# Varying an antibody against olivetolic acid cyclase

This largely helical site on olivetolic acid cyclase, from Cannabis sativa, mixes hydrophobic side chains with acidic and basic ones. A binder has to cover greasy surface without stranding charges away from water. All structures and binding outcomes here come from computation, not experiment.

Target sequence: MAVKHLIVLKFKDEITEAQKEEFFKTYVNLVNIIPAMKDVYWGKDVTQKNKEEGYTHIVEVTFESVETIQDYIIHPAHVGFGDVYRSFWEKLLIFDYTPRK

Starting antibody Fv: VH: QVQLVQSGAEVKKPGASVKVSCKASGYNSNYAIDHWVRQAPGQGLEWMGWIFPVFGLTNYAQKVQGRVTMTADTSTSTAYMDLRSLRSDDTAVYYCARRGYNGESDVWGQGTTVTVSS VL: DIVMTQTPLSLSVTPGQPASISCKSSQSLVESDGTNRLYWYLQKPGQPPQLLIYEASNRFSGVPDRFSGSGSGTDFTLKISRVEAEDVGIYYCMQYVQTPLTFGQGTKVEIK

Predicted starting complex, target first:
């Protein structure tokens, strides 16, 4: 059953727009490297209904199952991405869910 | 299992360059960050920088900025650390290292002794 | 740069007795998710460093349970409940919060 992996994030104030674009370009490229990752999308919050919380961006990744998320978590490219870029964010929210209608 | 095998010892004169290699073996060997750490005789550990080959990203310690170049050849799974304009205080054992997801793995090369003497 | 300060720098221990090593950082090592990015390494004579403790308190695979790590924020401790002959070497703490990665000065542990 497909699982959506959502990452809602706030960047630290000192992170420039160019650095944010590098961050997302590099993250999206993981889909070409990590077989478990299917479809990656990201964007800015367009309605800003929760702007007091400070979150500004979202990433969405599709996995075939919860088990394949573990393959992504431990993948050296994902570990390395975290090592390079975790100093960019102030905070994250992560949700993994199976879509229902 | 990932292994890191480094090139052999080097003796250099001041002003020369040295290029240390670090060959990785094992599954997914091209996708990890390679760190370089050195240790002068009787001294502690000093981080020199890292290379993330799959994205072509590097980061160098300020002490060696301008004298070091880290590269990788993904077809051979080999990382390189090229240190130029050598001085006697560059005499050290040079290590490459990788870490996996938290407690999954932590791997160091055997070390490469570089001696810079006049 | 985050400065890592170890005490003591040298420790001579009777076999079977406990040992304790302190590591203090100039800045908090806690990430936003509550994780302390503090690592303990042992370097035995003539060998590369080996990981003992990751994220302040977790033993690396194959590390004996006589090794334990504790602490949070800026103050961390490595304890060896009963020192054995194979524990001889230099112990380093390291932070992996930000570049440059930095190590403590090292604590040499010897058997007397």

H: and L: mark the binder's heavy and light chains, and target residues have no prefix. Numbering is sequential along each chain. Each mutant is compared with the parent sequence, the best design up to that point.

## H:N28S + H:Y31F + H:F52W

Would you expect this mutant to be a gain or a loss for binding?

Result: Probably a loss, as modelled. Both new rings keep the old contacts, with H:F31 adding P76 and H:W52 adding T26, while H:S28 stays against P76. The salt bridge from L:E31 to R86 disappears, but the contacts give no clear explanation.

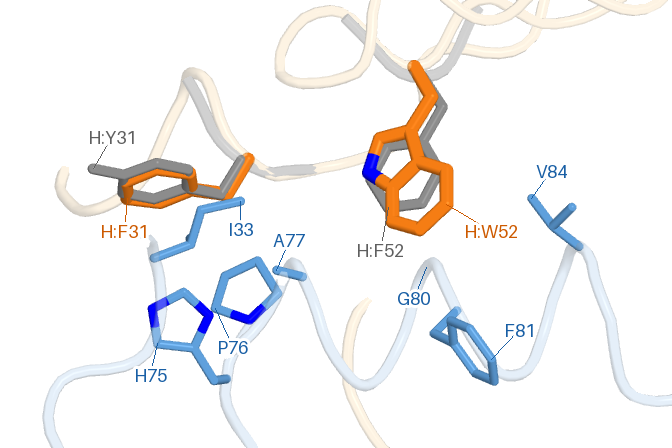
H:F52W and H:Y31F near I33, P76, F81 and V84, with old side chains gray, new ones orange and target residues blue. Each close-up shows one of several predicted models, with close polar atoms joined by dashes; the text follows the consensus of the predictions, so the two can differ.

## H:R99L + L:R37M

Is the antibody predicted to bind better with these edits?

Result: No, worse. Leucine in CDR-H3 forfeits the salt bridge to D83, methionine in CDR-L1 only grazes R86, and H:Y101 leaves I73 and I74. These losses may outweigh the relief of removing positive charges near R86.

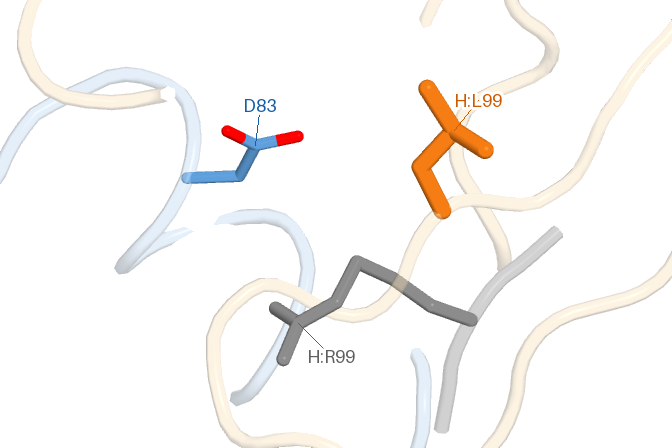
H:R99L beside D83.

## H:I33L

Does H:I33L make the modelled association less stable?

Result: No, it becomes slightly more stable, and the edit is kept. Either isomer in CDR-H1 rests on G80. H:Y101 loses V79 and L:E31 loses its bridge to R86, so the contacts leave the gain unexplained.

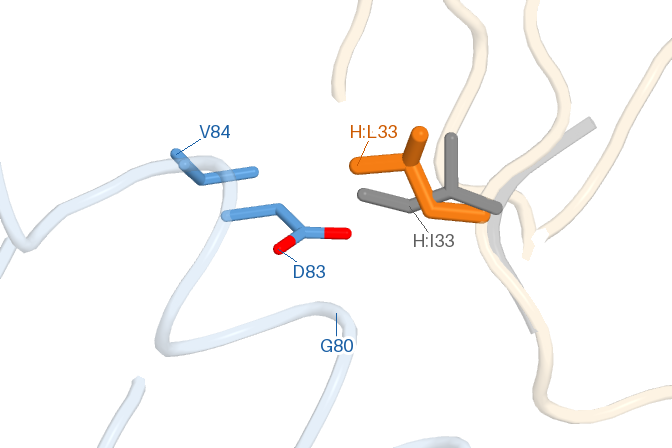
H:I33L near G80, D83 and V84.

## H:N28T + H:Y101I + L:S32Q

In your view, is this combination a gain or a loss?

Result: A predicted loss. L:Q32 adds a hydrogen bond to the L92 backbone, but H:T28 leaves P76, H:I101 trades I73 and I74 for V79, and L:Y96 loses its hydrogen bonds. Removing the broad CDR-H3 ring from hydrophobic surface is one plausible cost.

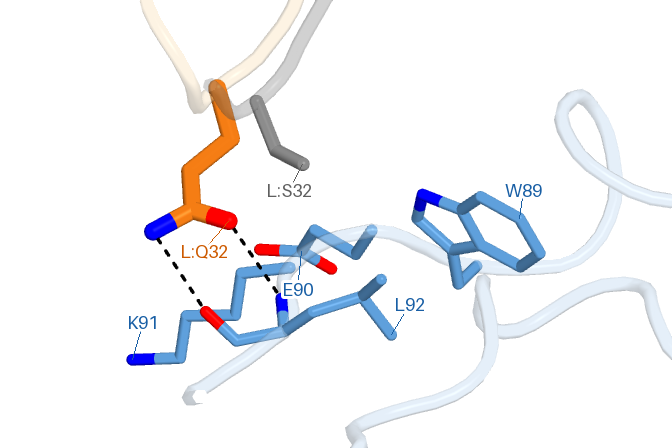
L:S32Q near W89, E90, K91 and L92.

## H:F52W + L:E31D + L:Y96N

Is computed binding better with these edits?

Result: No, worse. H:W52 adds T26, L:D31 hydrogen-bonds to W89, and L:N96 hydrogen-bonds to D83 and R86. However, the tyrosine's packing against that pair is gone and H:Y101 loses I73, which the new contacts may not repay.

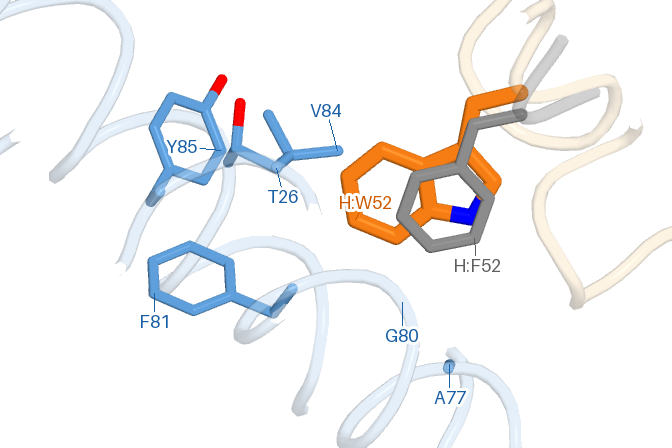
H:F52W among T26, A77, F81 and V84.

## H:F52W + H:L57K + L:Y96N

Do these edits destabilize the predicted complex?

Result: No, it becomes more stable, and all three enter the parent sequence. In CDR-H2, H:L57 only brushes E22, whereas lysine forms a salt bridge with it and lies against T26. H:W52 exchanges A77 for T26, and L:N96 keeps a backbone hydrogen bond to R86. Those two edits also occur in the preceding mutant, which points to the new charge pair, although retaining L:E31, here bridging to R86, may matter too.

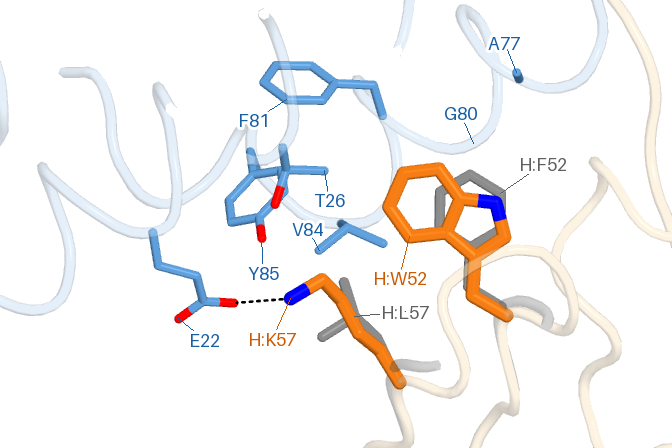
H:F52W and H:L57K near E22, T26, F81 and V84.

## L:S32K

Would you call L:S32K a gain or a loss?

Result: Seemingly neither; the prediction is a wash, and serine stays. Both side chains lie against K91, and the added charge finds no salt bridge despite nearby E90.

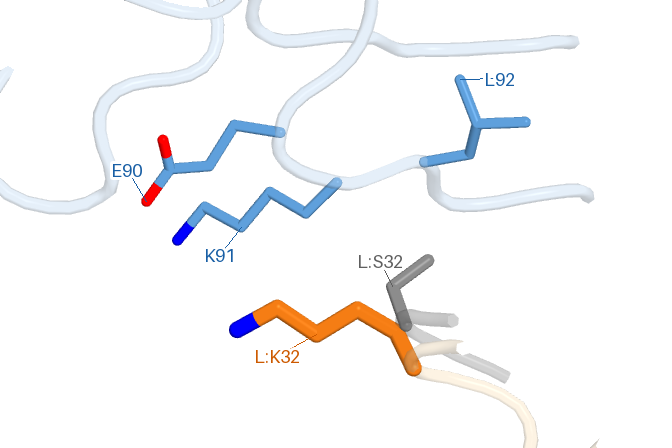
L:S32K beside E90, K91 and L92.

## H:Y101F + L:V97N

Should the antibody bind better with this pair?

Result: No, predicted binding is about the same, and neither edit is kept. Phenylalanine covers I73, I74 and V79 as tyrosine does, suggesting that the hydroxyl is dispensable. L:N97, like the valine, merely skims R86 and S87.

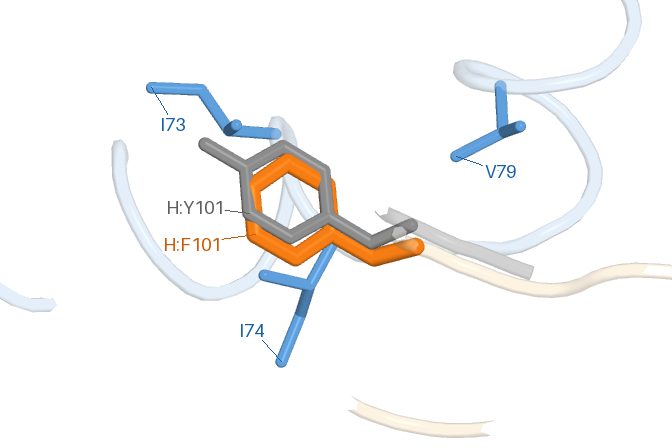
H:Y101F against I73, I74 and V79.

## H:A32S + H:L33V + H:R99L

Does this mutant associate less stably in the model?

Result: Yes, less stably. H:S32 remains marginal at P76, H:V33 contacts G80 and D83 instead of V84, and H:L99 scarcely reaches D83. Both mutants carrying H:R99L fare worse, hinting that this acid prefers a positive neighbour. Still, the edit is never isolated, and the arginine makes no salt bridge in this parent sequence.

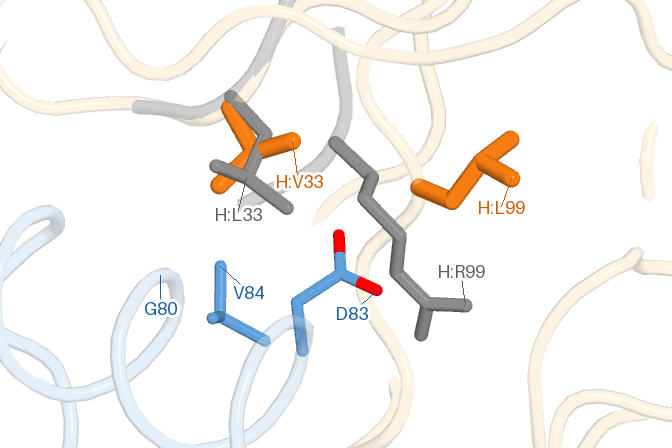
H:L33V and H:R99L near G80, D83 and V84.

## H:D34L + L:E31D

Would you judge this pair a gain or a loss?

Result: A slight predicted gain, and both edits are carried forward. Neither H:D34 nor H:L34 touches the target consistently, and the shorter acid L:D31 preserves the packing and salt bridge with R86. The contacts do not reveal the cause.

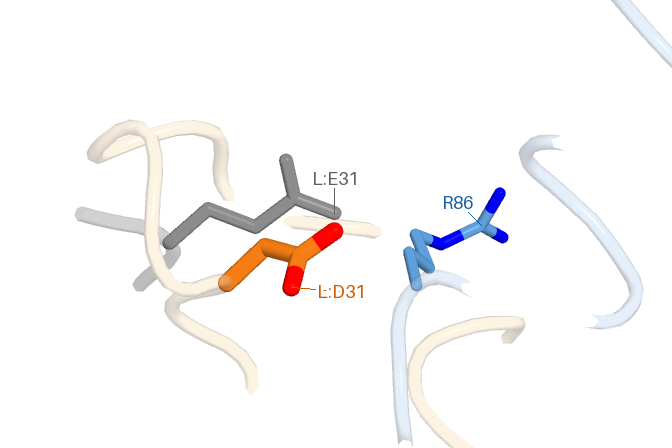
L:E31D beside R86.

## H:Y31V + H:W52L

Does modelled binding improve with these edits?

Result: No, it is far worse. H:V31 keeps target I33 and makes a backbone hydrogen bond with A77, but gives up H75 and P76. H:L52 retains only G80, losing T26, F81 and V84. Smaller aliphatic groups apparently cannot span the helical surface the rings cover, though each edit's share is unknown.

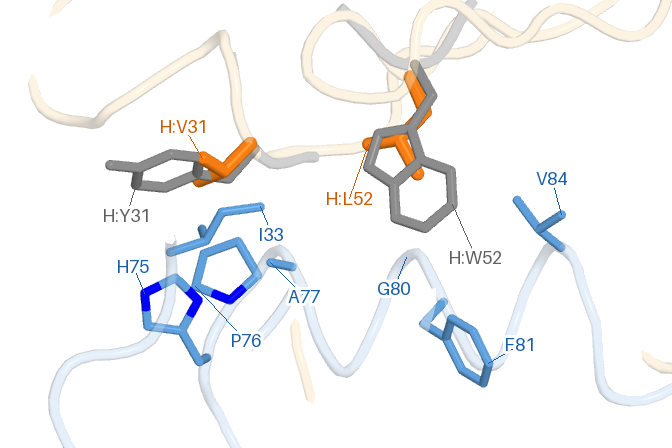
H:Y31V and H:W52L near I33, H75, P76, F81 and V84.

## L:D31W

Is L:D31W expected to loosen the association?

Result: No, predicted stability is about the same, so aspartate stays. Tryptophan gives up the R86 salt bridge but lies against G82 and R86, perhaps replacing charge attraction with packing.

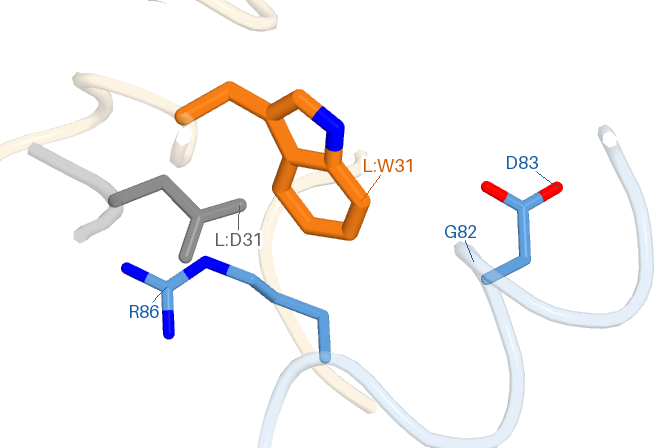
L:D31W near G82, D83 and R86.

## H:G100L

Is H:G100L a gain or a loss, do you think?

Result: Neither, by computation, and glycine remains. A glancing contact with V79 becomes one with P76, so the added bulk seems to cover little. H:R99 loses its D83 bridge and H:Y101 loses I73 without evident cost.

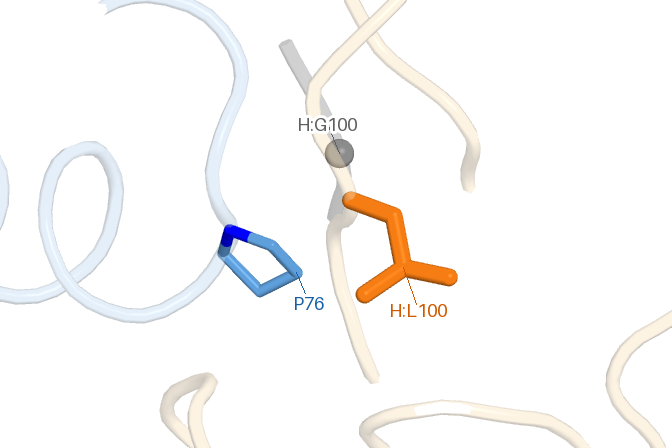
H:G100L beside P76.

## L:D31E

Is binding predicted to be better with L:D31E?

Result: No, about the same, and the parent sequence stands. Either acid packs against R86 and pairs with its charge. This reversal hints that the earlier slight gain owes more to H:D34L.

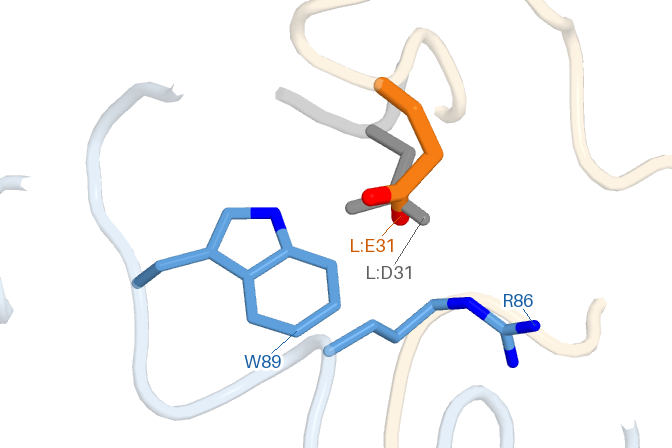
L:D31E near R86 and W89.

## The resulting design

The best design carries H:I33L + H:D34L + H:F52W + H:L57K + L:E31D + L:Y96N. It is predicted to bind far better than the start, with a confidently modelled interface.

Final sequence: VH: QVQLVQSGAEVKKPGASVKVSCKASGYNSNYALLHWVRQAPGQGLEWMGWIWPVFGKTNYAQKVQGRVTMTADTSTSTAYMDLRSLRSDDTAVYYCARRGYNGESDVWGQGTTVTVSS VL: DIVMTQTPLSLSVTPGQPASISCKSSQSLVDSDGTNRLYWYLQKPGQPPQLLIYEASNRFSGVPDRFSGSGSGTDFTLKISRVEAEDVGIYYCMQNVQTPLTFGQGTKVEIK

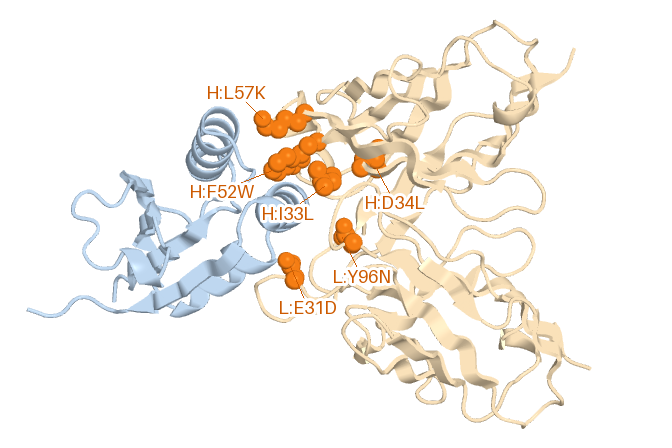
The final complex, with the target pale blue, the binder pale orange and side chains that differ from the start as orange spheres.

## What does this target want from a binder?

The predictions favor aromatic rings across the helices: H:Y31 on I33 and H75 to A77, H:W52 on T26, G80, F81 and V84, and tyrosine or phenylalanine at H:101 on I73, I74 and V79. H:L33, H:W50, H:V54 and H:F55 complete the hydrophobic cover.

Around it, the favored design pairs H:K57 with E22, H:R99 with D83 and L:D31 with R86, which L:N96 also hydrogen-bonds. Not every bridge appears essential, since L:31 accepts either acid or tryptophan.

Judging from combined edits, the predictions discourage replacing the rings at H:31, H:52 and H:101 with smaller aliphatic groups, or H:R99 with leucine. Extra bulk from L:S32K or H:G100L brings no predicted benefit.